Designing a minibinder against an SGNH/GDSL hydrolase

Our target was an SGNH/GDSL hydrolase family protein from Eubacteriales. The site was a largely helical surface toward its C-terminal end, where a 67-residue minibinder laid four strands across a mixture of nonpolar and charged side chains. Every structure and every effect on binding described here was computed rather than measured.

The target sequence was: MRILFLGNSFTFFHDLPEMVAELLNAEVKGNLRGGAYLHQHIDPSDELCAVTRKLLTEERWDYVVLQDQSQGPITHPMEFTRAVAALSQMIRAAGATPVLYETWAYEEGSDTLASTGMTFFEMQKKLSAGYHTAAEANQTLLAPVGQVFAASRKTIQLYDVGDHYHPSSAGSQLAAETIAATIQMDQAR

The starting binder was: ELRRIVKLESEDGRRVYIVIEEEEEDGRRVLRFRIYESEDEGSSDRSNLRLLEELSVAQRRRDDDDR

Each trial made one or more replacements in the parent sequence, meaning the best binder up to that point.

The first trial put asparagine in place of Phe33, and predicted binding was far weaker. From the binder's third strand, the phenylalanine ring had rested against the target's Pro144, Val148 and Thr178. Asparagine only grazed Val148. A short, polar amide probably could not cover this largely nonpolar patch, and the phenylalanine stayed.

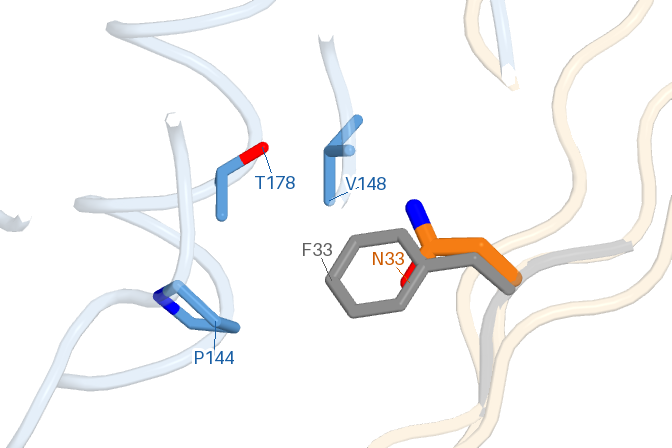
Asparagine (orange) in place of Phe33 (gray), with target residues Pro144, Val148 and Thr178 in blue. Dashes in these pictures mark polar contacts in a single prediction; some don't hold up in repeat predictions, and the text doesn't count them.

Leucine in place of Val57 left predicted binding about the same. Both side chains reached from the fourth strand to the target's Pro144. The binder shifted and its Arg4 lost a salt bridge to the target's Glu177, with no net advantage, so valine was retained.

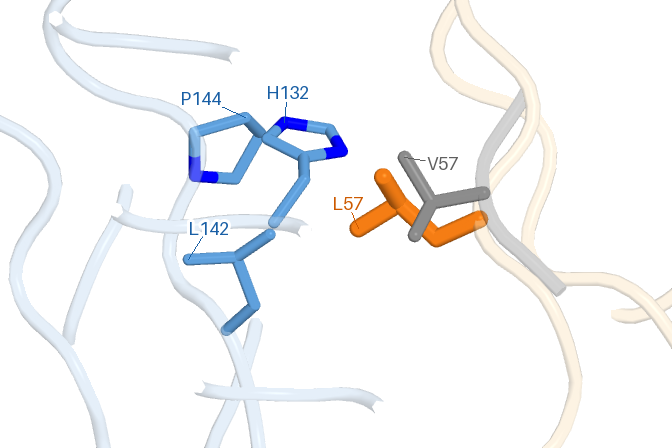
Leucine in place of Val57 near target His132, Leu142 and Pro144, with the old binder overlaid on the new pose.

Phenylalanine in place of Ile20 was predicted to diminish binding. Isoleucine, on the second strand, had touched the target's Glu177 and Ala181, whereas the ring met Thr178 and Ala181. Both residues are hydrophobic, so the ring's shape or bulk may have suited this helix less well. The replacement was dropped.

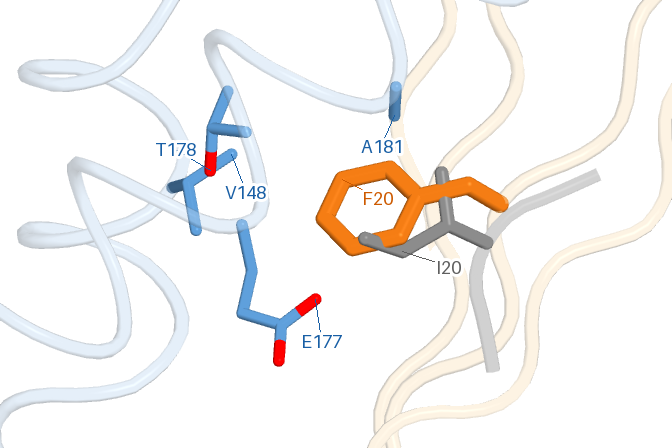
Phenylalanine in place of Ile20, with target Val148, Glu177, Thr178 and Ala181.

The next trial combined arginine in place of Glu24 with tyrosine in place of Arg60, and the pair was predicted to boost binding. Position 24, on the second strand, made no lasting contact with either side chain. In a binder loop, Arg60 had only brushed the target's Gln139, but tyrosine hydrogen-bonded to His132 and lay against His132, Ala135, Glu136 and Leu142. The neighbouring binder residue, Arg61, also gained a backbone hydrogen bond with the target's Thr140.

A ring tipped with a hydroxyl suits such a partly polar surface, which offered a plausible explanation, although neither replacement was tested alone. Both went into the new parent sequence.

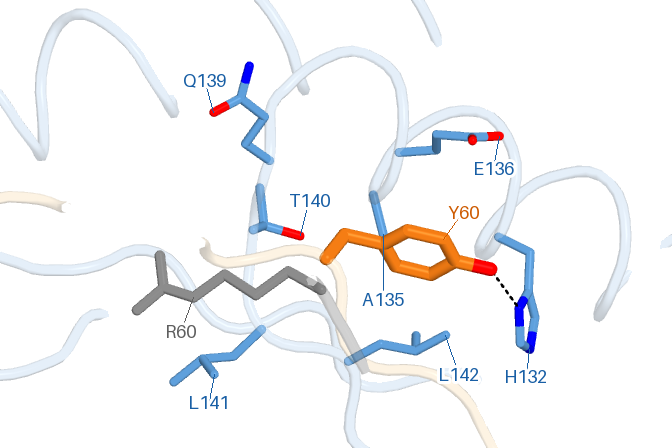
Tyrosine in place of Arg60, with target residues including His132, Ala135, Glu136, Gln139 and Leu142.

With tyrosine in place of Ser10, predicted binding was essentially unchanged. This first-strand serine had no consistent contact in the parent sequence, and the ring merely skimmed the target's Thr155, Ile156 and Gln157. Nearby, the binder's Leu8 lost touch with the target's Gln173 and Leu174. Serine was kept.

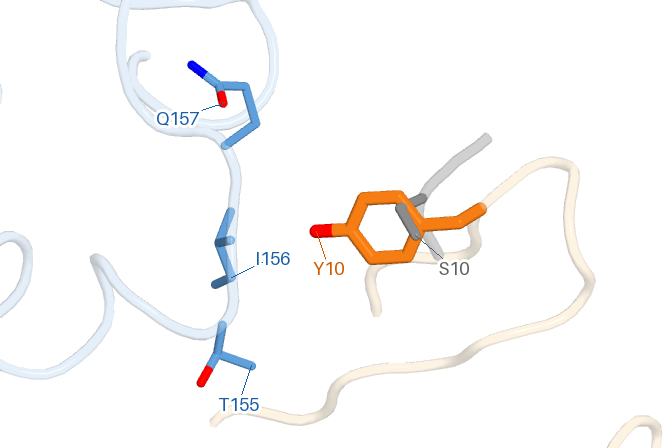
Tyrosine in place of Ser10 beside target Thr155, Ile156 and Gln157, with the old binder superimposed on the new pose.

A design with threonine in place of Ile35 and tryptophan in place of Asp63 was expected to be a much weaker binder. Ile35, on the third strand, had sat against the target's Ala151, while the loop residue Asp63 had made a hydrogen bond involving the backbone with the target's Arg189. The variant could not be placed reliably on the target, so there were no new contacts to interpret. Lost hydrophobic surface or the bulky new ring could have been responsible, and neither replacement was kept.

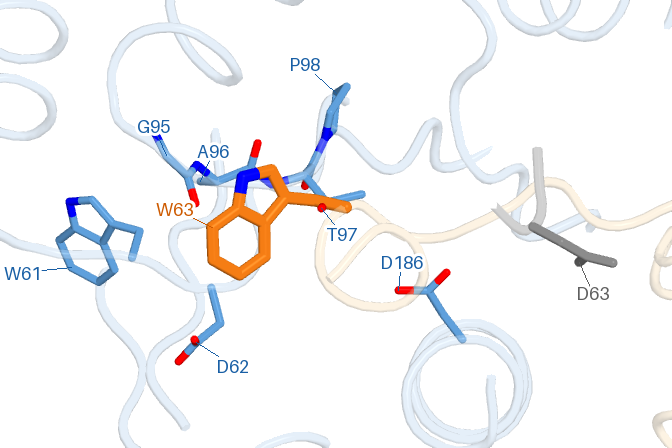
Tryptophan in place of Asp63, with the variant overlaid on the earlier pose near target residues including Trp61, Thr97, Pro98 and Asp186.

Tyrosine in place of Glu22 made little difference to predicted binding. It preserved this second-strand position's contact with the target's Met185 and also reached Ala188. Elsewhere a salt bridge formed and a backbone hydrogen bond disappeared, so gains and losses may have cancelled. The parent sequence stood.

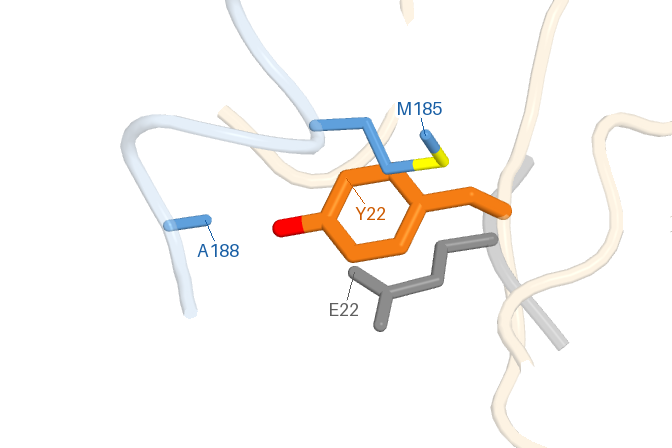
Tyrosine in place of Glu22, with target Met185 and Ala188.

Lysine in place of Leu55 also left predicted binding about level. Leucine, on the fourth strand, had made only glancing contact with the target's Gln147, Val148 and Ala151. Lysine lay along Gln147 and hydrogen-bonded to it, but such a bond competes with water and may have been worth little. It was not adopted.

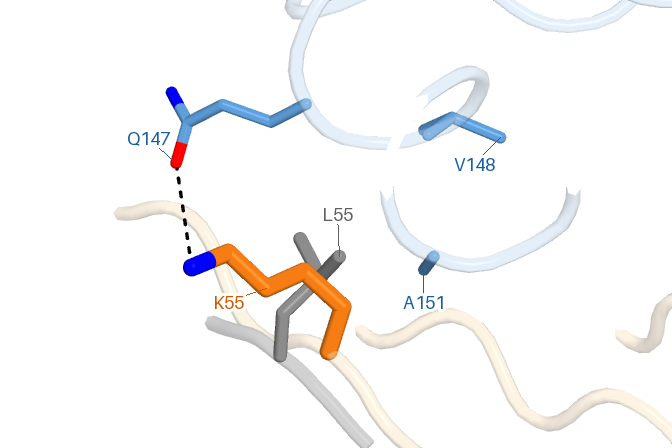
Lysine in place of Leu55, with target Gln147, Val148 and Ala151.

With alanine in place of Ile20, predicted binding was weaker. Where isoleucine had pressed against the target's Ala181, the small methyl group scarcely reached Ala181 or Met185, and the binder's Leu2 lost its own contact with Ala181. Taken with the phenylalanine result, this suggested a space suited to a medium-sized side chain. Isoleucine remained.

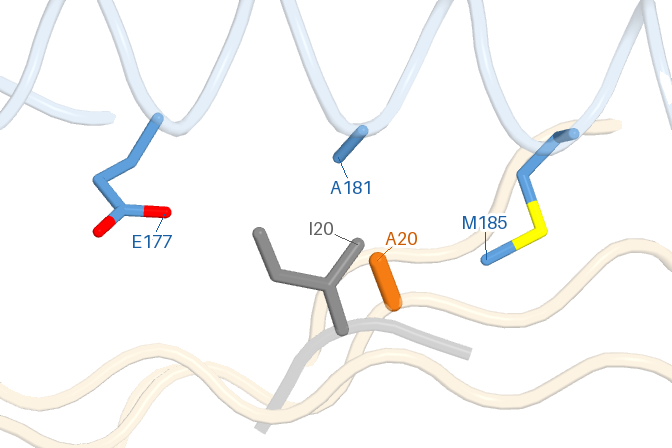
Alanine in place of Ile20, with target Glu177, Ala181 and Met185.

Threonine in place of Arg4, together with lysine in place of Ile20, was predicted to diminish binding greatly. From the first strand, Arg4 had formed a salt bridge with the target's Glu177, hydrogen-bonded to Gln184 and, like Ile20, leaned on Ala181. Neither new residue held a contact, and the binder's Leu2 came away from Ala181 and Met185. The grip on this helix seemed to loosen, but the blame could not be divided between the replacements. Both were discarded.

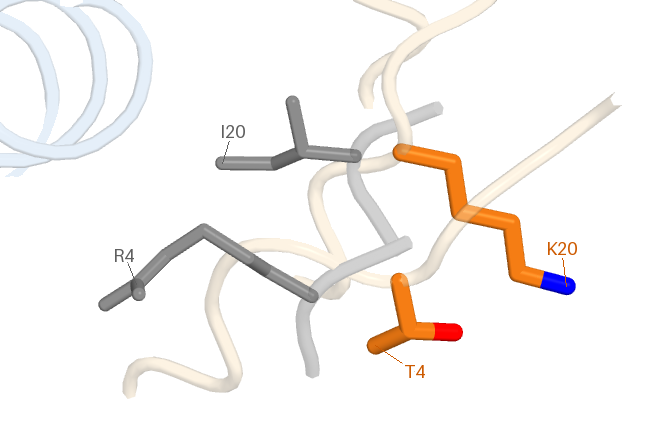
Threonine in place of Arg4 and lysine in place of Ile20, with the old binder overlaid on the new pose and no target residue near enough to draw.

Next came isoleucine in place of Leu8 and glutamate in place of Asp64, and predicted binding held steady. On the first strand, isoleucine kept leucine's contacts with the target's Ile156 and Leu174 but gave up Gln173. Loop position 64 had no regular partner before or after. Both replacements conserved the original chemistry, and neither was carried forward.

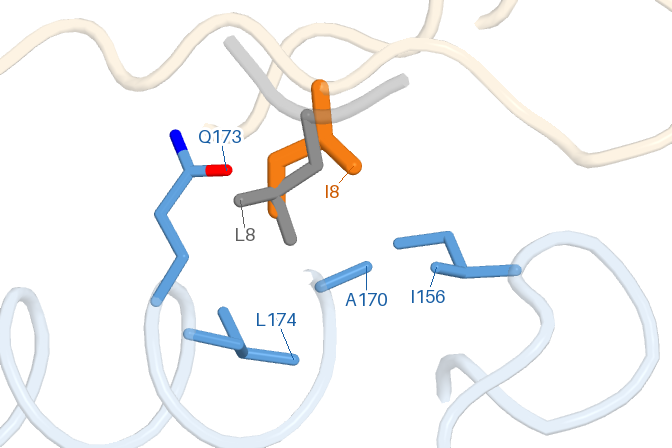
Isoleucine in place of Leu8, with target Ile156, Ala170, Gln173 and Leu174.

The variant with threonine in place of Val57 was expected to bind about as well as the parent sequence. Threonine has nearly the shape of valine, and it stayed on the target's Pro144 while also meeting Leu142. This position apparently tolerated a hydroxyl as it had a longer side chain, but valine stayed.

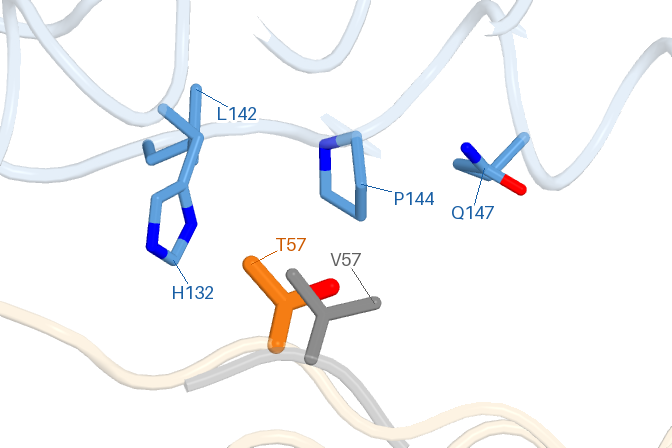
Threonine in place of Val57, with target His132, Leu142, Pro144 and Gln147.

Valine in place of Leu2 had no clear effect on predicted binding. In the binder's N-terminal loop, leucine had touched the target's Ala181, Gln184 and Met185, while valine settled on Met185 and Ala188. This looked like an even exchange, and the parent sequence was unchanged.

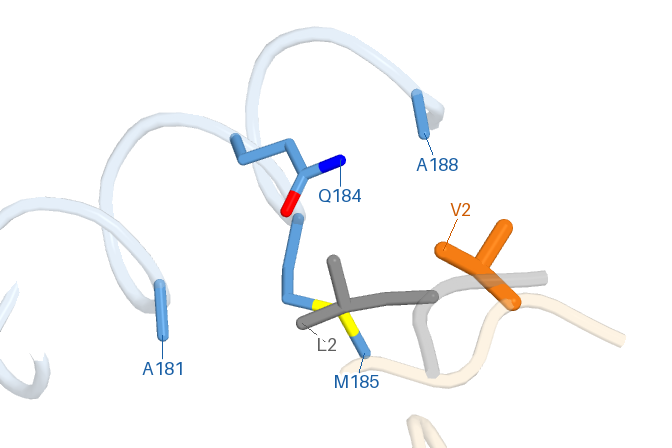
Valine in place of Leu2, with target Ala181, Gln184, Met185 and Ala188.

Glutamate in place of Ile20 made predicted binding far weaker. The contact with the target's Ala181 gave way to a faint touch on Met185, the binder shifted, and its Leu2 lost hold of that helix. A carboxylate is costly to remove from water, and the target's nearby Glu177 may also have repelled it. The replacement was rejected.

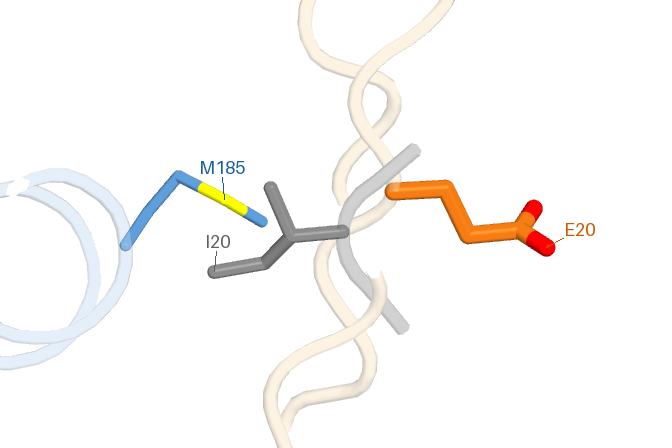
Glutamate in place of Ile20 near target Met185, with the old binder superimposed on the new pose.

Serine in place of Ile18 was predicted to diminish binding sharply. Isoleucine had extended from the second strand onto the target's Leu174, which serine hardly reached. Farther away, the binder's Arg61 lost contacts with the target's Thr97, Thr140 and Asp186. Removing a hydrophobic contact from the middle of the sheet was the likely cause, and isoleucine was retained.

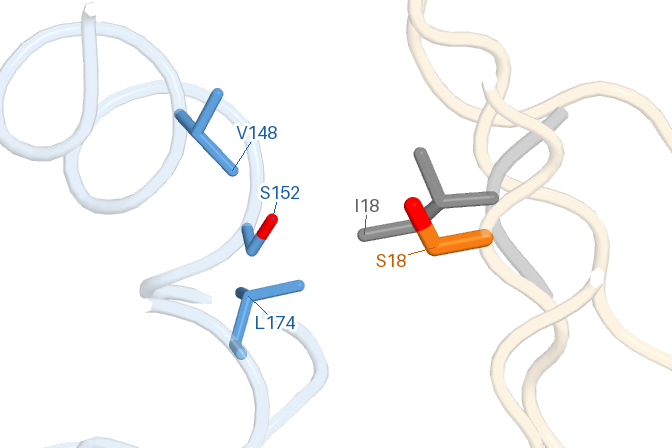
Serine in place of Ile18, with target Val148, Ser152 and Leu174.

With lysine in place of Glu11, predicted binding was stronger. In the parent sequence, this loop glutamate had no persistent contact. Lysine ran along the target's Lys154, Thr155, Ile156 and Gln157 and hydrogen-bonded to the backbone of Arg153. It also restored a backbone-to-backbone hydrogen bond with Thr155 seen in the starting binder. Its long chain presumably supplied packing while its amine could reach a backbone carbonyl, something glutamate cannot offer. This replacement joined the parent sequence.

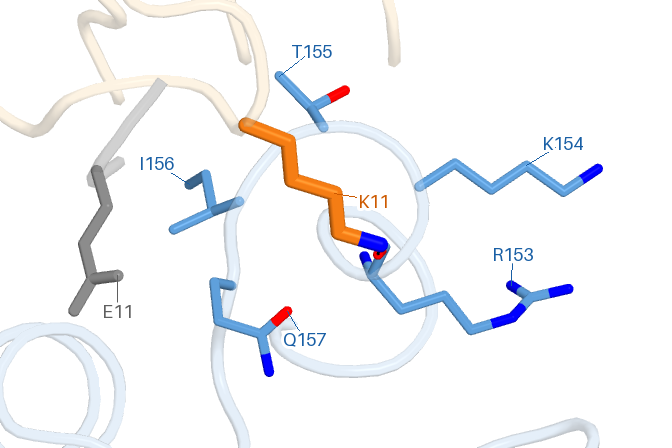
Lysine in place of Glu11 beside target Arg153 through Gln157, with the old binder overlaid on the new pose.

Methionine in place of Glu1, paired with phenylalanine in place of Leu55, left predicted binding much as it was. Neither residue at the binder's N-terminus engaged the target steadily. At position 55, the ring kept leucine's contact with the target's Gln147 and added Val148 and Ala151. The contacts did not explain why this brought no benefit, and the pair was set aside.

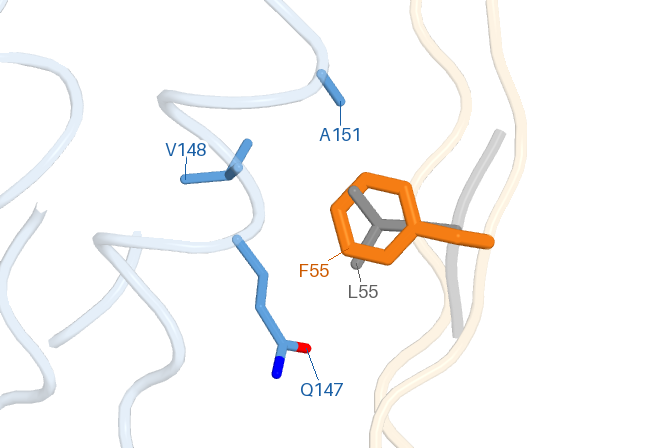
Phenylalanine in place of Leu55, with target Gln147, Val148 and Ala151.

The best design overall therefore carried arginine in place of Glu24, tyrosine in place of Arg60 and lysine in place of Glu11. It was expected to be a far stronger binder than the starting design, and its interface was modelled with confidence.

Its sequence was: ELRRIVKLESKDGRRVYIVIEEEREDGRRVLRFRIYESEDEGSSDRSNLRLLEELSVAQYRRDDDDR

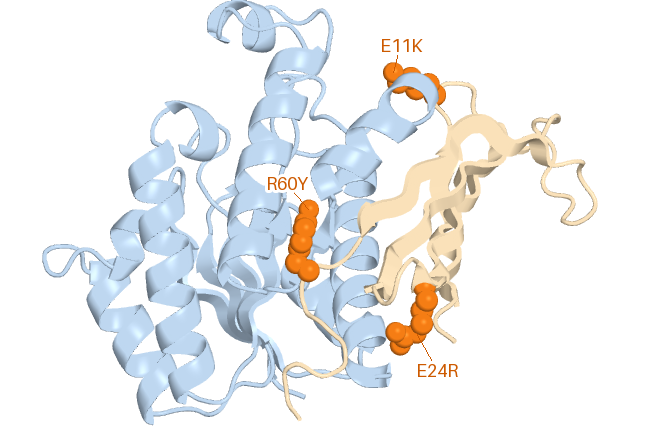
The whole final complex, with the target in pale blue, the binder in pale orange and the side chains that differ from the start as orange spheres.

So what did this target want from a binder? The predictions favored a hydrophobic centre, with the binder's Phe33 over the target's Pro144, Val148 and Thr178, its Ile18 on Leu174, and its Ile20 on Ala181. At position 20, a medium-sized aliphatic side chain fared better than larger, smaller or charged ones. The binder's Arg4, paired with the target's Glu177, and its Ile35, against Ala151, also seemed worth preserving, although each was changed only alongside another residue.

Around that centre, the predictions favored loop side chains that combined packing with hydrogen bonding: lysine at binder position 11 along the target's Arg153 to Gln157, and probably tyrosine at position 60 against His132, bearing in mind that it arrived with Arg24. Binder positions 2, 8, 10, 22, 55 and 57 accepted the alternatives tried without a predicted gain. Above all, the predictions argued against putting small polar or charged side chains into the hydrophobic centre.